Fitting an antibody to stage V sporulation protein AA

An arginine on a short helix stood at the centre of this site, with glutamates to one side and a hydrophobic patch to the other. It belonged to our target, stage V sporulation protein AA from Brevibacillus parabrevis, and the binder facing it was an antibody Fv. Every structure and binding outcome here was computed rather than measured.

The target sequence was: MKDALFLRLRKRLAVKPEAMIALGDICQLFWDGEREEALKRMPIYQVKPTDGNLIVIDIMQVIQRVRSVYPEVELEIQGSPQIIVEVLNPRKKANPVLVAGTDPRP

The starting antibody was: VH: EVQLQESGPSLVKPSQTLSLTCSVTGDSMNSPFWSWIRKFPGNKLEYMGYIYVDGFAVYHPSLKSRISITRDTSKNQHYLQLSSVTTEDTATYYCANESGAYWGEGTLVTVSA VL: DIVLTQSPATLSVTPGDSVSLSCRASQSVSKNLHWYQQKSHESPRLLIKYATKLVSGIPSRFSGSGSGTDFTLSINSVETEDFGMYFCQQDKRNPYTFGGGTKLEIK

Numbering is sequential along each chain. I'll mark antibody residues VH or VL, and unmarked residues are the target's.

That arginine was Arg41. It formed salt bridges with VH Glu98 and VL Asp91 and a hydrogen bond with VL Tyr50. Next door, CDR-H2 covered the patch of Met42, Pro43 and Val69. Each candidate was built on the best design so far, which I'll call the baseline.

We began with VH D54N and VL R93N. VH Asp54, in CDR-H2, lay against Arg65 and Ser68 and made a salt bridge to Arg65, while VL Arg93, in CDR-L3, paired with Asp25. Carrying these mutations, the antibody was predicted to bind far more weakly than the baseline, and it could not be placed reliably on the target. Neutral asparagines cannot form salt bridges, which was the likely cost, although either loss might have dominated.

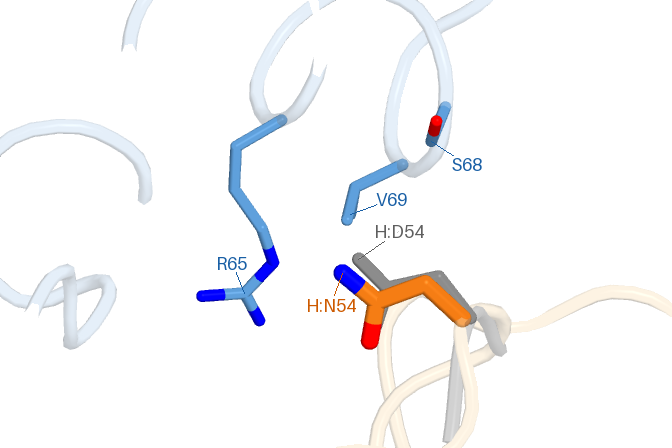
VH D54N is overlaid on the earlier pose beside Arg65, Ser68 and Val69, with the old side chain gray, the new one orange and target residues blue. Only one of the repeated predictions is pictured each time, with dashes for its possible hydrogen bonds; the text follows the consensus of the predictions, so the two can differ.

Next came VH Y52F, which removed the hydroxyl from the CDR-H2 tyrosine resting on Met42, Pro43 and Val69. The computed effect was strongly unfavorable, leaving no trustworthy binding geometry. Apparently an aromatic ring alone was not enough here. The tyrosine had shown no hydrogen bond to the target, so its contacts did not explain such a large drop.

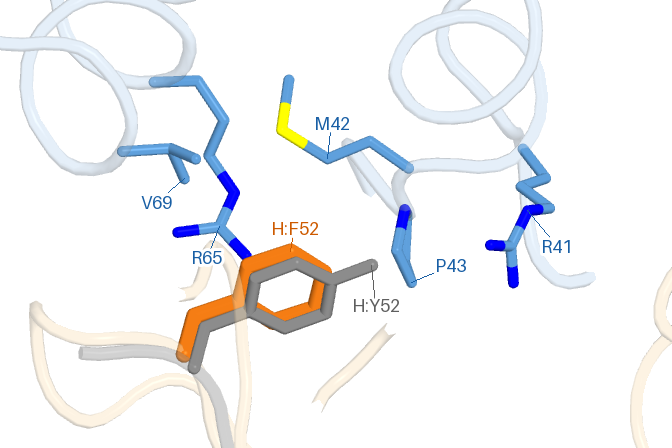
VH Y52F is shown with Arg41, Met42, Pro43, Arg65 and Val69.

The third candidate combined VH P32K with VH Y52W. The proline, in CDR-H1, had touched Tyr70, and the tyrosine had covered the hydrophobic patch. In predicted standing, this pair roughly matched the baseline and was not kept. The lysine reached Val69 as well as Tyr70, and the tryptophan retained the tyrosine's partners, but VH Glu98 lost its salt bridge to Arg41. Gains and losses may have cancelled.

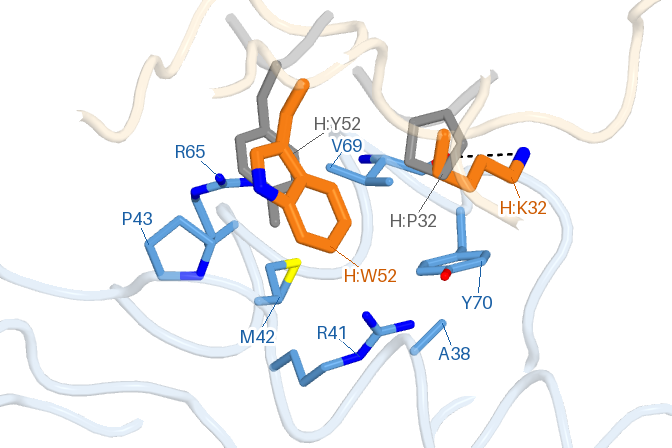
VH P32K and VH Y52W appear with target residues including Arg41, Met42, Pro43, Val69 and Tyr70.

VH Y52W was then paired with VL Y50I. The VL tyrosine, in CDR-L2, had leaned on Glu34 and Glu37 while hydrogen bonding to Arg41. With both mutations, the modelled interaction was about as strong as the baseline's, and neither was carried forward. The antibody shifted on the target. The tryptophan added contact with Arg41, the isoleucine kept only Glu34, and VH Phe56 came away from Arg65. Extra packing from the larger ring may have offset the missing hydrogen bond.

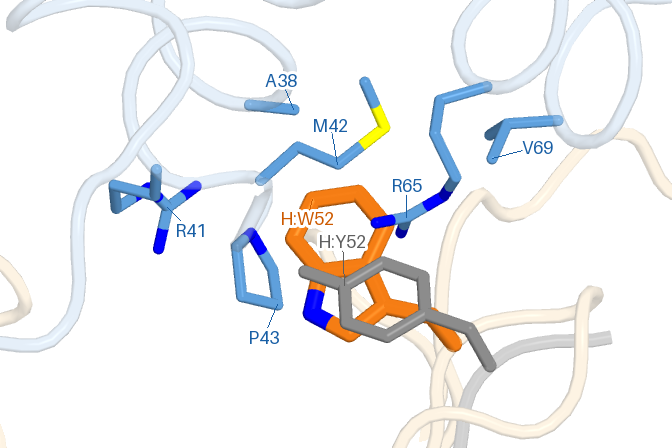
VH Y52W is shown among Ala38, Arg41, Met42, Pro43, Arg65 and Val69.

The next candidate carried VH D54P and VL K49R, changing the aspartate paired with Arg65 and a framework lysine that made a salt bridge to Glu34. For binding, the prediction was heavily unfavorable, and no dependable complex emerged. Arginine preserved the lysine's charge, whereas proline removed a charge and constrained the backbone. That made the proline the likelier cause, though neither was tested alone.

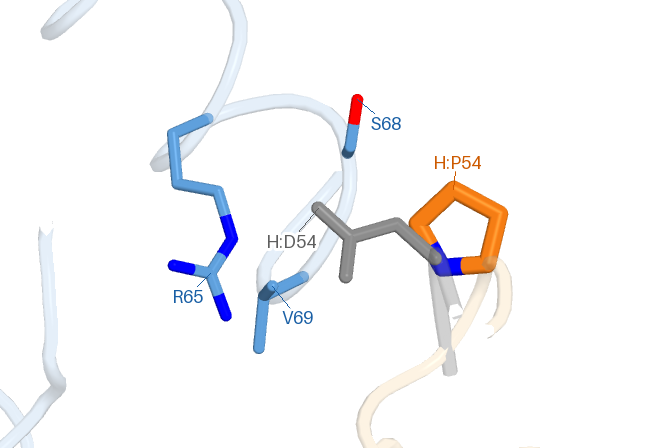
VH D54P is overlaid on the earlier pose near Arg65, Ser68 and Val69.

Then VH Y52E and VL Y50R replaced the tyrosine on the hydrophobic patch and the one bonded to Arg41. This set fell far below the baseline in the prediction, with its position on the target uncertain. Plausibly, the glutamate was costly to bury against nonpolar side chains, and the new arginine could have been repelled by Arg41 despite the acids nearby.

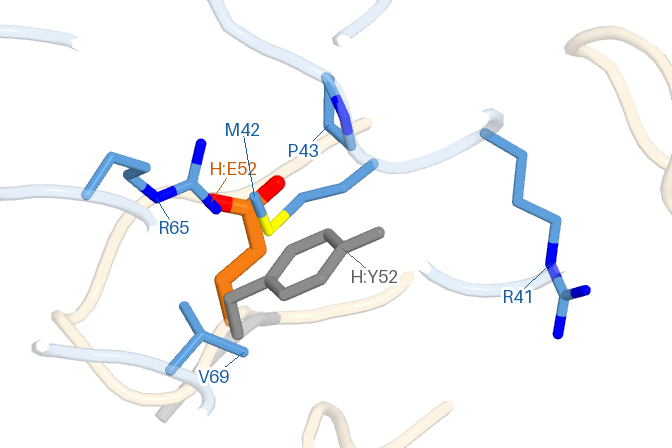
VH Y52E is overlaid on the earlier pose with Arg41, Met42, Pro43, Arg65 and Val69.

The same tyrosines were changed again, as VH Y52F and VL Y50E. So altered, the antibody was expected to bind much more weakly than the baseline, and it had no settled placement. A glutamate facing Glu34 and Glu37 might have been repelled, but VH Y52F had already caused a large drop alone, so the glutamate's share was unclear.

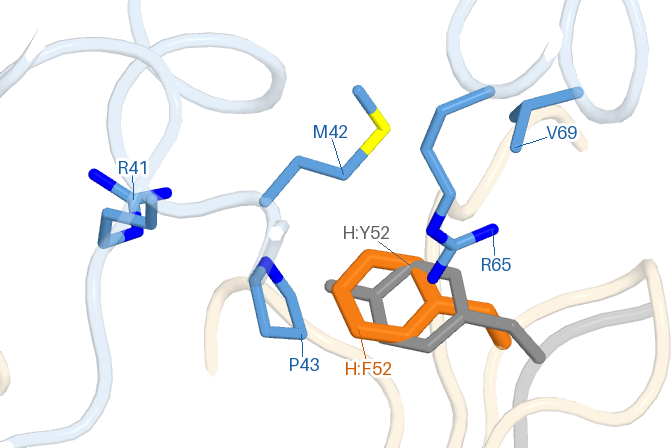
VH Y52F appears beside Arg41, Met42, Pro43, Arg65 and Val69.

VH Y52E was also tried by itself, exchanging the ring over Met42, Pro43 and Val69 for an acid. Its modelled effect was sharply unfavorable, with no reliable interface to inspect. The glutamate was therefore damaging even with VL Tyr50 intact, probably because this patch needed a broad, largely nonpolar partner.

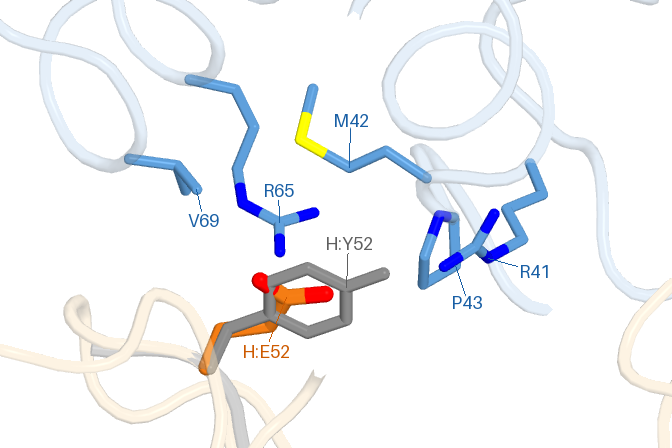
VH Y52E is laid onto the earlier pose among Arg41, Met42, Pro43, Arg65 and Val69.

Back in CDR-H1, VH P32F replaced the proline that touched Tyr70. In computed standing it trailed the baseline by a wide margin, and its docking was uncertain. Lysine had been accommodated here alongside VH Y52W, so proline did not seem indispensable. A rigid, bulky ring may have been harder to fit than a flexible chain.

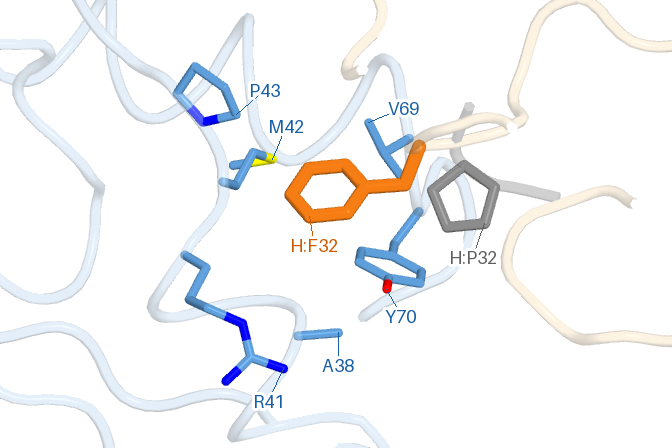
VH P32F is shown with target residues including Ala38, Val69 and Tyr70.

VL K53G removed a CDR-L2 side chain that only grazed Glu34. With glycine there, predicted binding was about equal to the baseline's, and the mutation was not adopted. The glycine made no persistent contact with the target, and the lysine had presumably contributed little.

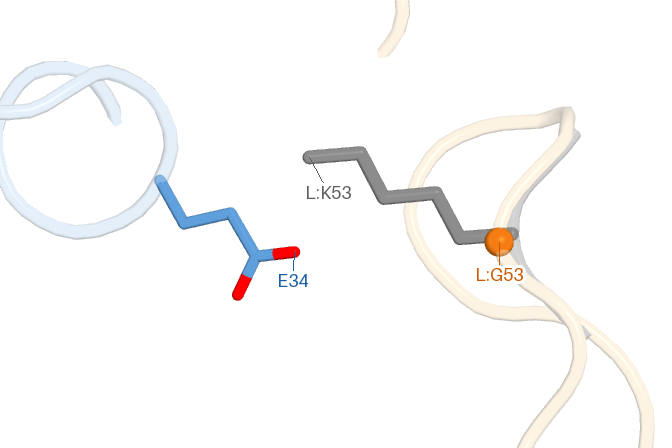
VL K53G is shown near Glu34.

The following candidate joined VH F33Y to VH Y52W. VH Phe33, in CDR-H1, had made no lasting target contact, while VH Tyr52 sat on the hydrophobic patch. The predicted effect was strongly favorable, and this became the new baseline.

VH Tyr33 now hydrogen bonded to Arg41, and VH Trp52 packed against that arginine as well as the patch. VL Tyr96 also settled against Arg41, while VH Pro32 loosened from Tyr70. A fuller enclosure of the arginine was the likely benefit. The earlier tryptophan candidates had merely drawn level, which made the new hydroxyl an attractive explanation, but neither mutation was tested alone, so the credit belonged to the pair.

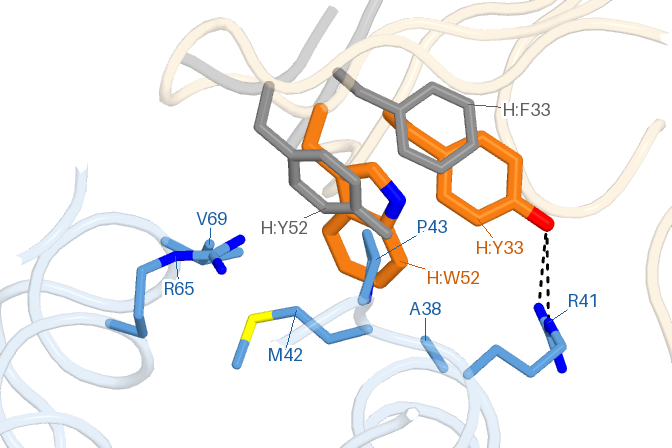
VH F33Y and VH Y52W appear with Ala38, Arg41, Met42, Pro43, Arg65 and Val69.

On that baseline came VL D91E and VL Y96F, both in CDR-L3. Each original residue lay against Arg41, the aspartate forming a salt bridge and the tyrosine a hydrogen bond. The set stood about level with the baseline in the prediction and was left behind. Glutamate kept the salt bridge, and phenylalanine kept the packing without the hydrogen bond. Charge and ring contact seemed to matter more here than the acid's length or the hydroxyl.

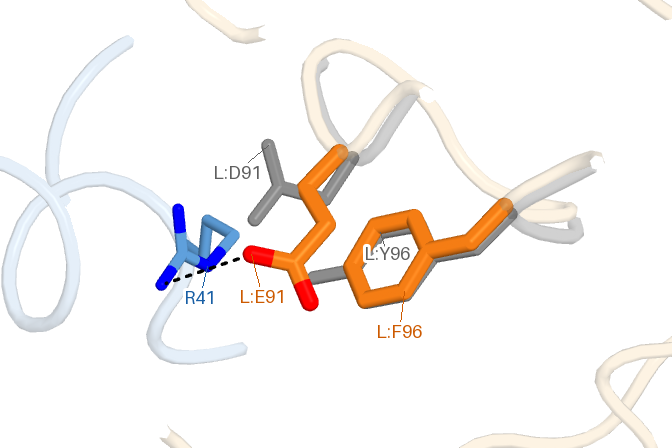
VL D91E and VL Y96F are shown with Arg41.

VH P32K then returned on its own, at a point when the proline only brushed Ala38, Val69 and Tyr70. Carrying the lysine, the antibody had a weaker modelled interaction than the baseline, so proline stayed. The lysine packed against Val69 and Tyr70 and hydrogen bonded to the Val69 backbone, and VH Val58 reached Met20. However, Arg41 lost its packing with VH Trp52, its salt bridge with VH Glu98 and its hydrogen bond with VL Tyr96. The same salt bridge had vanished in the earlier candidate with this lysine, suggesting that contacts at the rim came at the centre's expense.

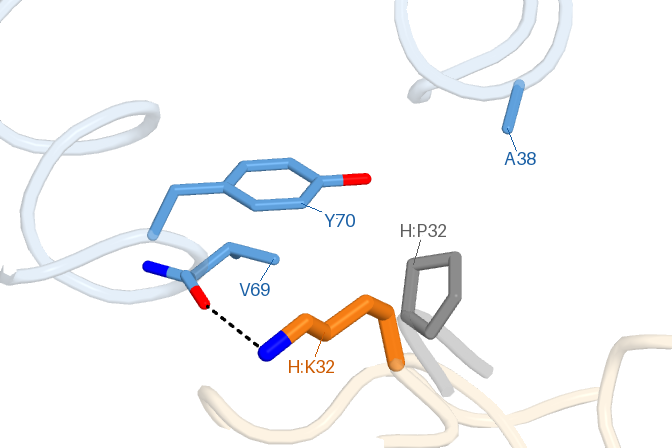
VH P32K appears beside Ala38, Val69 and Tyr70.

Next were VH D54I and VL Y96K. The aspartate had held Arg65 by a salt bridge and Ser68 by a hydrogen bond, and the tyrosine had both packed against and bonded to Arg41. The computed result was severely unfavorable, with no credible arrangement of the complex. Isoleucine could supply neither of the aspartate's polar interactions, and lysine would have brought positive charge close to Arg41. Either could have been responsible.

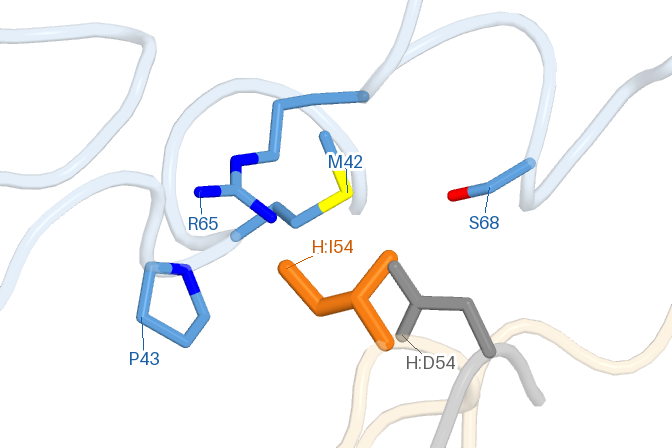
VH D54I is shown with Met42, Pro43, Arg65 and Ser68.

VL N94W changed a CDR-L3 asparagine that had no stable contact with the target. This candidate outperformed the baseline in predicted binding and replaced it. Yet the tryptophan made no stable contact either. Elsewhere, VH Tyr50 gained a hydrogen bond to the Arg41 backbone, VH Asp54 met Val69, and VH Val58 took over from VH Phe56 at Met20. VL Tyr50 left Glu34, and VL Tyr96 lost its hydrogen bond to Arg41. The large ring may have adjusted neighbouring loops, but the contacts did not establish a cause.

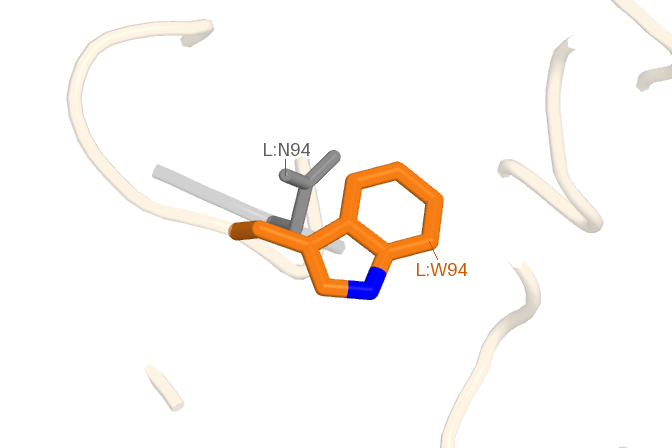
VL N94W is shown in close-up, with no target residue near enough to be drawn.

The best design overall thus carried VH F33Y, VH Y52W and VL N94W. It was predicted to bind far better than the start, through a confidently modelled interface.

Its sequence was: VH: EVQLQESGPSLVKPSQTLSLTCSVTGDSMNSPYWSWIRKFPGNKLEYMGYIWVDGFAVYHPSLKSRISITRDTSKNQHYLQLSSVTTEDTATYYCANESGAYWGEGTLVTVSA VL: DIVLTQSPATLSVTPGDSVSLSCRASQSVSKNLHWYQQKSHESPRLLIKYATKLVSGIPSRFSGSGSGTDFTLSINSVETEDFGMYFCQQDKRWPYTFGGGTKLEIK

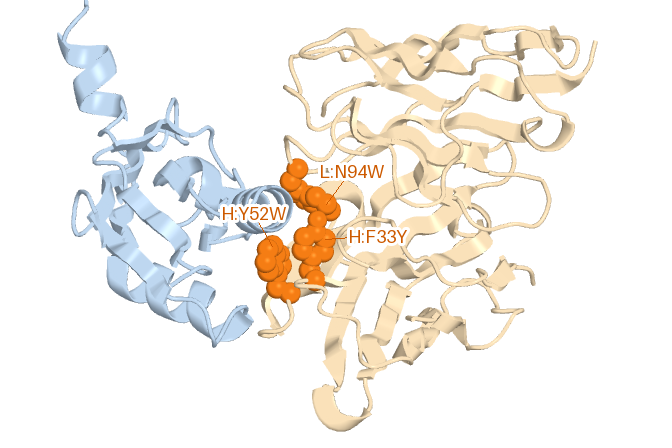
The whole final complex is shown with the target pale blue, the antibody pale orange and the side chains changed from the start as orange spheres.

So what did this target want? The predictions favored surrounding Arg41 with acids at VH 98 and VL 91, hydrogen-bonding tyrosines at VH 33, VH 50 and VL 50, and an aromatic ring at VL 96. Over Met42, Pro43 and Val69 they favored tyrosine or tryptophan at VH 52, best of all tryptophan together with VH Tyr33, with VH Val53, VH Phe56 and VH Val58 extending the nonpolar cover. Around the edge, the best model paired VH Asp54 with Arg65, VH Lys64 with Glu18, VL Lys49 with Glu34 and VL Arg93 with Asp25. Tryptophan at VL 94 appeared to help indirectly.

The predictions argued against phenylalanine or glutamate at VH 52 and phenylalanine at VH 32. They also disfavored every candidate lacking VH Asp54, although each carried another mutation. And as lysine at VH 32 suggested, they did not reward extra contact at the rim when it loosened the hold on Arg41.